Biochemist: The target is octanoyltransferase from Sodalis glossinidius: MSESLVIRQLGLQPYERVSFAMHRFTDARSTASADEIWLVQHPQVFTQGQAGKAEHLLQPGAIPVVQSDRGGQVTFHGPGQQVMYVLLDLRRRRLGVRSLVTLLEQTIVATLACFSISAHARTDAPGVYIGADKICSLGLRIRKGCSFHGLALNVAMDLSPFLRINPCGYAGLRMTQVSDLAPGTGIDDVAPVLLAECLRLMKASAGEIQGWDPAYYGT

The starting design is a 69-residue minibinder: SVREAAMKVVEELAEKNGDPALDAKEAFLLNYKSKSPDKVYYLAQDKKTGVVYQLILQDGKMRVQREFS

Predicted structure:
Amino acid sequence: MSESLVIRQLGLQPYERVSFAMHRFTDARSTASADEIWLVQHPQVFTQGQAGKAEHLLQPGAIPVVQSDRGGQVTFHGPGQQVMYVLLDLRRRRLGVRSLVTLLEQTIVATLACFSISAHARTDAPGVYIGADKICSLGLRIRKGCSFHGLALNVAMDLSPFLRINPCGYAGLRMTQVSDLAPGTGIDDVAPVLLAECLRLMKASAGEIQGWDPAYYGT
Amino acid sequence: SVREAAMKVVEELAEKNGDPALDAKEAFLLNYKSKSPDKVYYLAQDKKTGVVYQLILQDGKMRVQREFS
């Protein structure tokens, strides 16, 4: 049974404001609330997930470091990275946590295939890879059967801040991005394909794109 | 309007393939302006089938760029 999703294009938003909004949405939602997908970019920020360790934050420099409750280790967000947050009632969607991770990985693989980029998921680490290089990071949180957080796809960004962290606990993990593999491709080329593949694989419909809901945007 | 042009293209595709016409009231339109000044992308979804179409407006003409089925 397909239920319509609310899709929000938020543009470039401070990480902490969006994180706060996700918590308010998740705390306030009921079985009557529609599921949502948020498309967003963040100014440069390092985020520490719940598994994050200080030893993996090598040299943050002037880039802020924010504690996050998403799963996973430290990661980096910045302009030119397409973030997609998935705010789903998993029982209603008939998804388990592992199924949602797989769906998001498949969404990224299918999206990249549209740009002639052959990518794969790994059984030993969440994320999407091209050879040994990571192109998409995933991290979720589940509360009361409802997901939040999601994925971050590197499109056309400054990758150098990734050198200041060990994003999955392995020294020497390399990051890559769409524009290095398909030159001239930017956020505006990738984002519609990402959303479309997500809807296809979820077998979901969406309403008209919306902006920010002030009920969830904190002070 | 851009919305009307996008829905017309999707309706023409559905008719050509023998499918029922898209219900324009139930379709959504998401626009993404490329940094290239000559390309604008849109999404439309056939609410009956769930098929998503990526449309491109280029040189004043709207066409289907991709179908997600």

Where do they meet?

Structural biologist: The binder's sheet lies against the target's helical stretch D188 to R200, the loop A204 to I209, and nearby C114 and Q9. Q9 and every residue numbered above 69 belong to the target; all swaps are in the binder. The structures and binding effects are computed, not measured, and may be mistaken.

Biochemist: With the start as our baseline, what does the first trial, Q45N, do?

Structural biologist: Q45 hydrogen-bonds to the backbone of target A204 and A206 and rests against S205. The swap is predicted to diminish binding sharply. N45 keeps only the S205 contact, and binder V52 loses L199. Asparagine is probably too short to make those bonds.

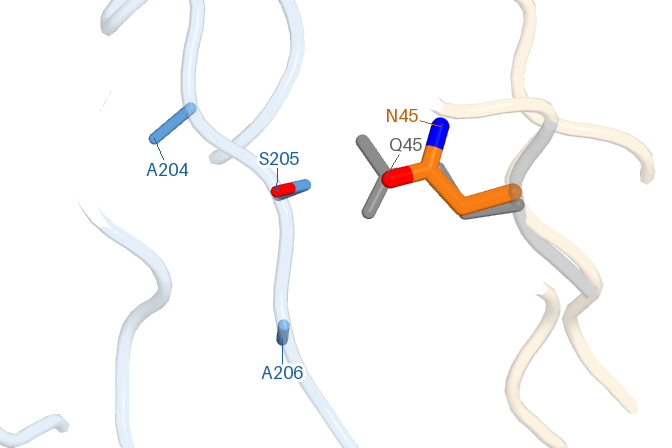
Q45N beside target A204, S205 and A206, with the old side chain gray, the new one orange and target residues blue. Only one of the repeated predictions is pictured each time, with dashes for its possible hydrogen bonds; the text follows the consensus of the predictions, so the two can differ.

Biochemist: And L43P?

Structural biologist: L43 nestles against target P192, L195 and A196. Predicted binding is greatly diminished, and no reliable pose emerges. Proline lacks a backbone NH and likely distorts the second strand while removing hydrophobic contact.

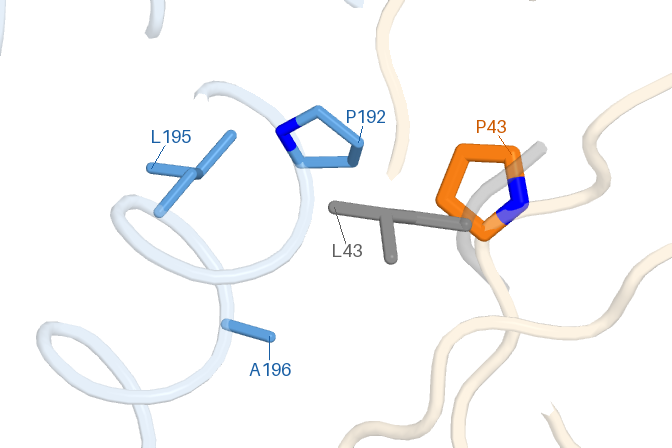
L43P laid onto the baseline pose, with target P192, L195 and A196.

Biochemist: What about F28E+R66V?

Structural biologist: F28 lies against target L199 and A206 to E208; R66 touches C114 and hydrogen-bonds to its backbone. Together the swaps are predicted to diminish binding severely. The binder cannot be placed with confidence, and either loss could be responsible.

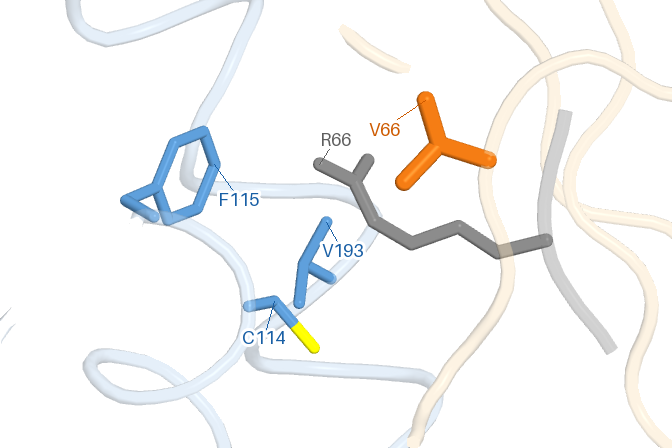
R66V laid onto the baseline pose, with target C114, F115 and V193.

Biochemist: How does L29Q+Y41H fare?

Structural biologist: L29 grazes target I209. Y41 contacts D188, D189 and P192, hydrogen-bonding to D189. This pair is predicted to boost binding greatly and becomes the baseline. Q29 meets G207, while H41 bonds to the D188 backbone. Binder L30 and N31 gain hydrogen bonds to the target loop's backbone, though F28 and L30 lose some packing. The first strand may sit better, but neither swap can be credited alone.

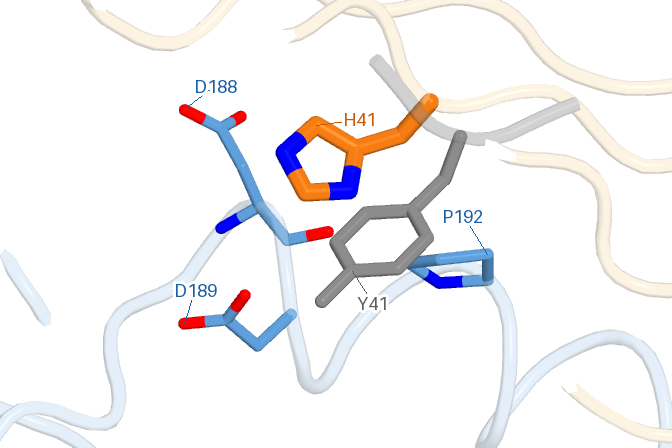
Y41H with target D188, D189 and P192.

Biochemist: What happens with K33V+H41Y?

Structural biologist: K33 makes a backbone hydrogen bond to target Q9, and H41 sits against D188 and D189. A boost in binding is predicted, so both swaps carry forward. V33 keeps the Q9 bond and adds contact with A191 and P192; Y41 regains P192 and its D189 bond. Valine plausibly suits both the strand and that nonpolar patch, though its effect isn't isolated.

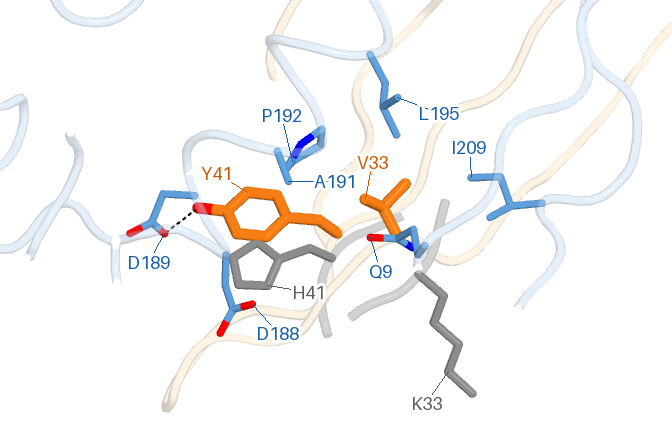
K33V+H41Y with target Q9, D188, D189, A191, P192, L195 and I209.

Biochemist: And R66K+F68W?

Structural biologist: R66 bonds to target C114, and F68 covers V193, A196, E197 and R200. Predicted binding is essentially unchanged, so the baseline stays. K66 touches C114 without the bond, while W68 keeps the ring's contacts and hydrogen-bonds to E197. Both substitutes seem similar enough to serve.

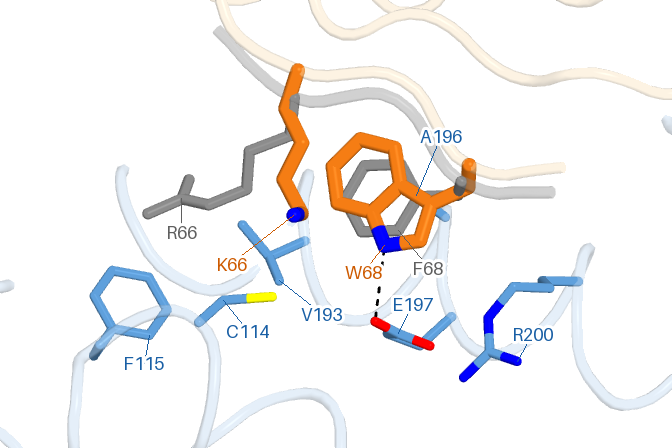
R66K+F68W with target C114, F115, V193, A196, E197 and R200.

Biochemist: What does Y32I do?

Structural biologist: In this baseline, Y32 only brushes target Q9 and I209. The swap is predicted to diminish binding. I32 still skims I209, so the contacts don't explain the loss.

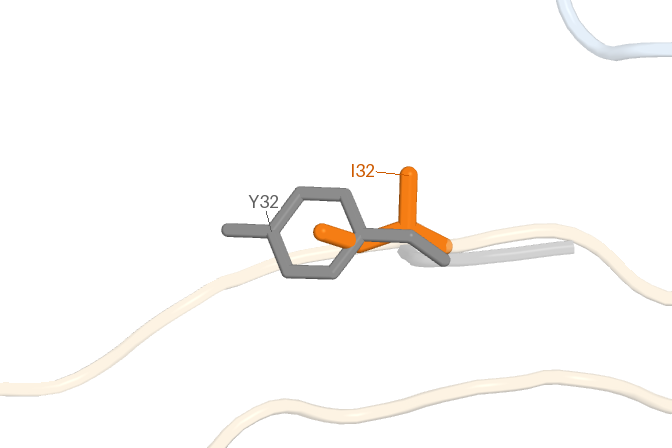
Y32I, with no target residue close enough to draw.

Biochemist: What about Q29L+V33Y?

Structural biologist: Q29 rests on target G207; V33 bonds to Q9 and meets A191 and P192. Binding is predicted to diminish steeply. L29 and Y33 hardly reach the target, and binder S34 loses its bond to the D188 backbone. Tyrosine may be too bulky here, but losing Q29 could matter too.

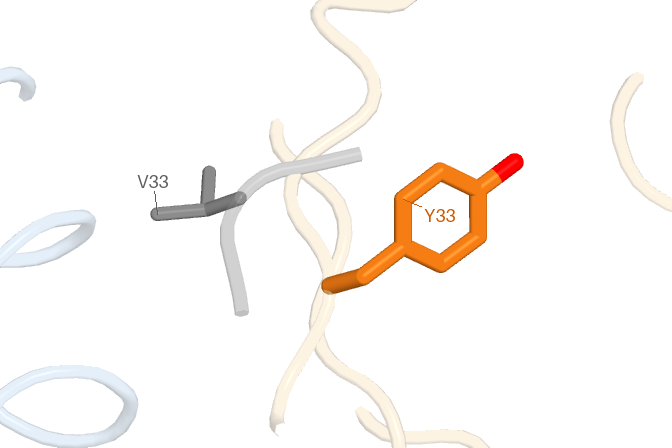
V33Y with the old binder laid onto the new pose and no target residue near enough to draw.

Biochemist: And the trial of Y41N+K47L?

Structural biologist: Y41 contacts target D188, D189 and P192, while K47, in a binder loop, grazes S205 to G207. Predicted binding holds level. N41 touches P192 and bonds to the D188 backbone, L47 stays peripheral, and binder K39 gains a salt bridge to D189. These contacts may make up for the ring. The baseline stands.

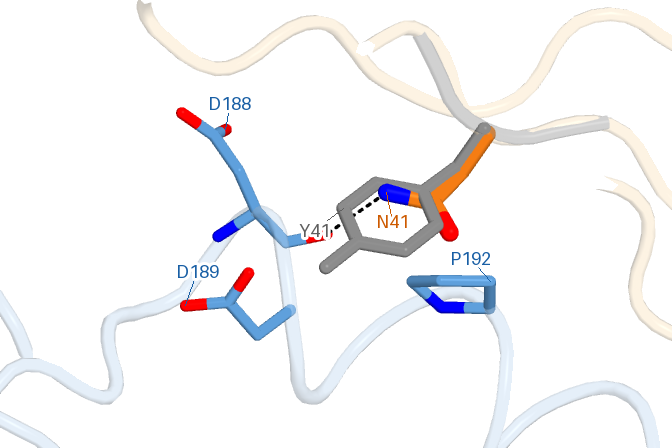
Y41N with target D188, D189 and P192.

Biochemist: How about Y41K+F68I?

Structural biologist: Y41 lies by the target's two aspartates, and F68 spans V193, A196, E197 and R200. The pair is predicted to diminish binding heavily, leaving no dependable pose. Since position 41 accepts other residues, I suspect the loss of F68's broad ring, although lysine is untested alone.

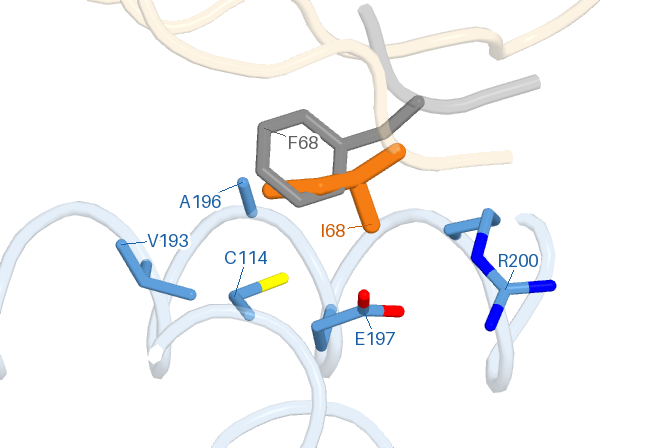
F68I laid onto the baseline pose, with target C114, V193, A196, E197 and R200.

Biochemist: What does L22S do?

Structural biologist: L22, in the binder's second helix, has no consistent target contact. The swap is predicted to boost binding and joins the baseline. S22 makes no consistent contact either. A salt bridge appears between binder K39 and target D189, but any effect would be indirect, and the cause is unclear.

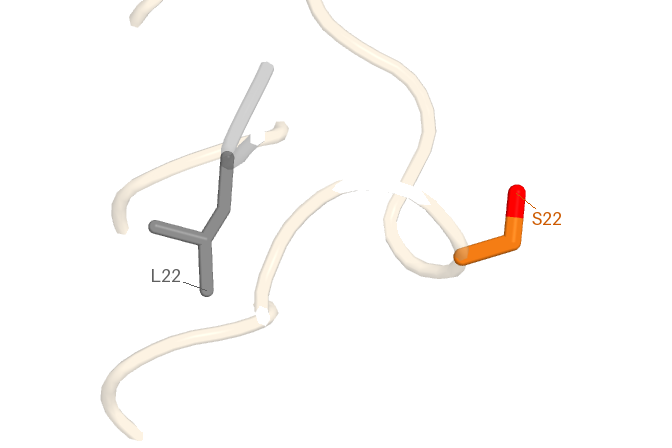
L22S with the old binder laid onto the new pose and no target residue near enough to draw.

Biochemist: And K35S+Q54I?

Structural biologist: K35 lightly touches target D188, as Q54 does P192 and V193. No real change in binding is predicted, and neither swap is kept. S35 stays marginal. I54 settles against P192, V193 and A196, but binder L43 loses P192, perhaps trading one contact for another.

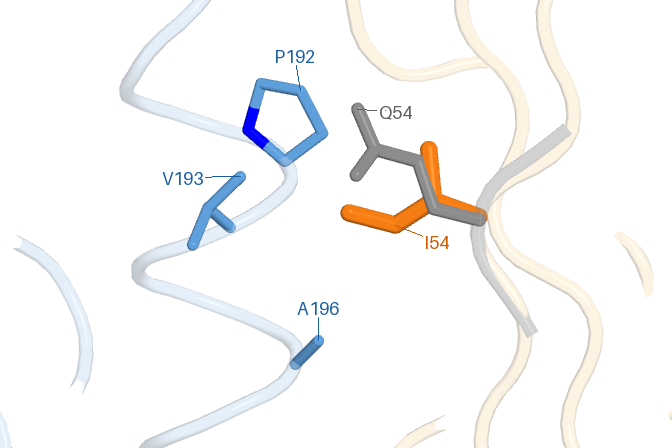
Q54I with target P192, V193 and A196.

Biochemist: What about S36K?

Structural biologist: S36 skims target D188 and D189. Predicted binding stays about the same, as does the baseline's advantage over the start, and S36 is retained. K36 bonds to the G184 backbone and forms a salt bridge with D189, while binder K39 loses its own. One lysine apparently replaces the other.

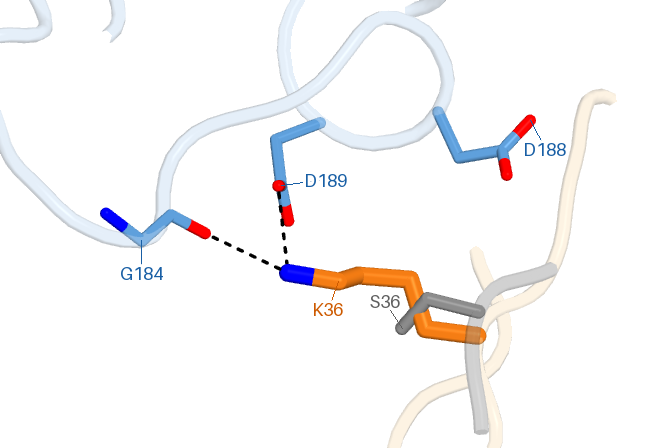
S36K with target G184, D188 and D189.

Biochemist: And R66K alone?

Structural biologist: R66 now touches target V193 as well as bonding to C114. The prediction is comparable binding, so arginine stays. K66 retains only its packing against C114, suggesting that the hydrogen bond is dispensable.

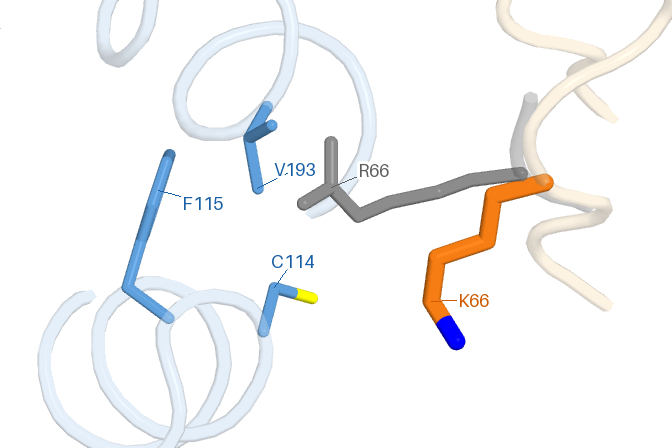
R66K with target C114, F115 and V193.

Biochemist: How does K39L+R66E fare?

Structural biologist: K39 pairs with target D189, and R66 meets C114 and V193. These swaps are predicted to diminish binding drastically, with no trustworthy pose. Glutamate may be unwelcome near a backbone carbonyl and an acidic helix, though K39L could contribute.

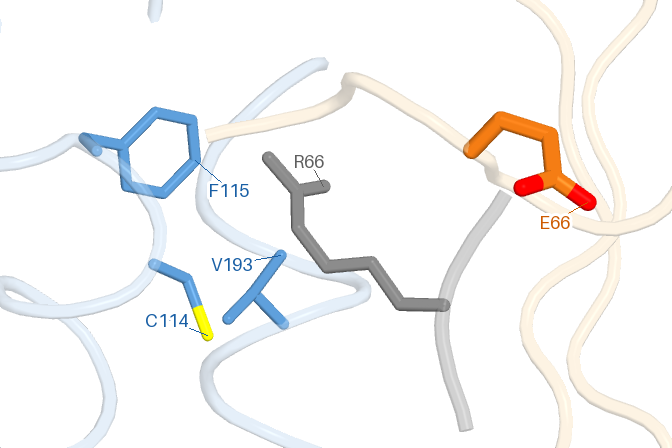
R66E laid onto the baseline pose, with target C114, F115 and V193.

Biochemist: What happens with V33A+Q45R?

Structural biologist: V33 engages target Q9, A191 and P192; Q45 bonds to the A204 and A206 backbone. Modelled binding is greatly diminished, and the binder's placement is uncertain. Alanine may underfill its patch, and arginine may be too long for the loop, but this trial cannot separate them.

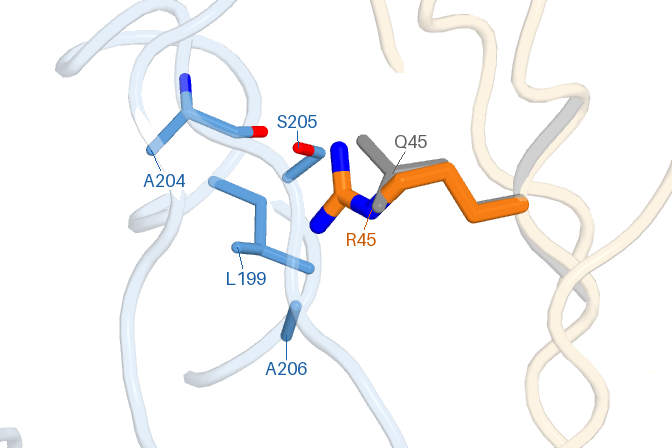
Q45R laid onto the baseline pose, with target L199, A204, S205 and A206.

Biochemist: And K39G?

Structural biologist: K39 supplies the salt bridge to target D189. Binding is predicted to remain similar, and the baseline is kept. G39 loses contact, while binder S36 bonds to D189 and binder D38 comes near that like charge. The bridge seems optional, so it probably explains neither the L22S nor the K39L+R66E result.

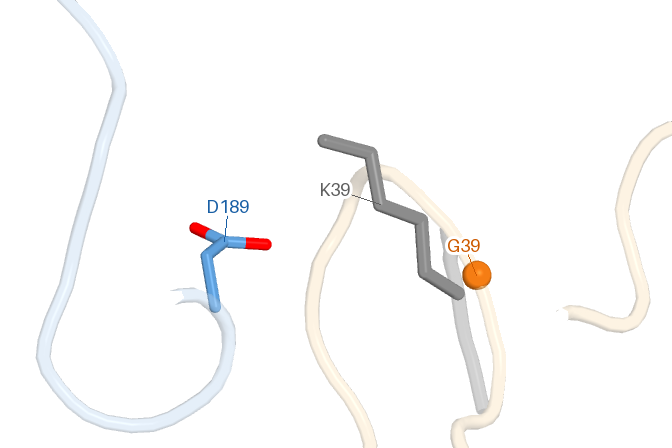
K39G with target D189.

Biochemist: What about Y32F+V52I?

Structural biologist: Y32 brushes target Q9 and I209, and V52 sits against A196 and L199. Predicted binding scarcely moves. Both new residues keep those contacts, though binder Q45 loses its A206 bond. Given Y32I, the ring at 32 may matter more than its hydroxyl.

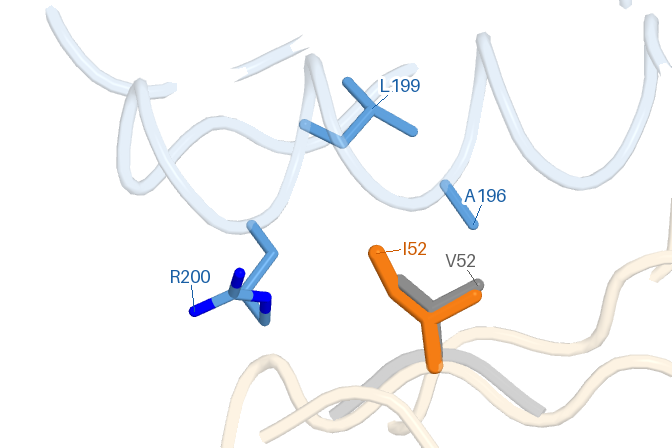
V52I with target A196, L199 and R200.

Biochemist: Which design comes out best?

Structural biologist: The one carrying L22S+L29Q+K33V, with Y41 restored, is predicted to bind far better than the start: SVREAAMKVVEELAEKNGDPASDAKEAFQLNYVSKSPDKVYYLAQDKKTGVVYQLILQDGKMRVQREFS

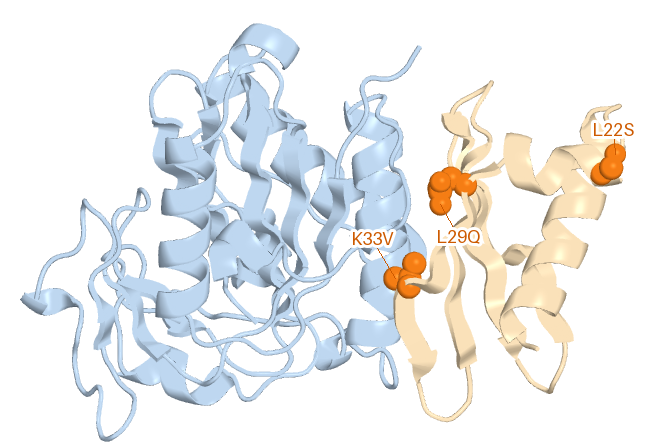
The final complex, with the target pale blue, the binder pale orange and side chains that differ from the start as orange spheres.

Biochemist: So what does this target want from a binder?

Structural biologist: The predictions favor a sheet that covers the target helix with hydrophobic side chains: leucine at 43, valine at 33, valine or isoleucine at 52, and an aromatic ring at 68. Along the target loop they favor Q45 and N31 bonding to the backbone, with Q29 alongside. Position 41 accommodates neutral hydrogen-bonding residues near D188 and D189, and 66 suits a long, positive side chain by C114. Serine at 22 and a ring at 32 are favored for unclear reasons.

They argue against proline at 43, a shorter amide at 45 and isoleucine at 32. Paired swaps also cast suspicion on tyrosine or alanine at 33, arginine at 45, valine or glutamate at 66, and isoleucine at 68. Salt bridges to target D189 bring little predicted benefit.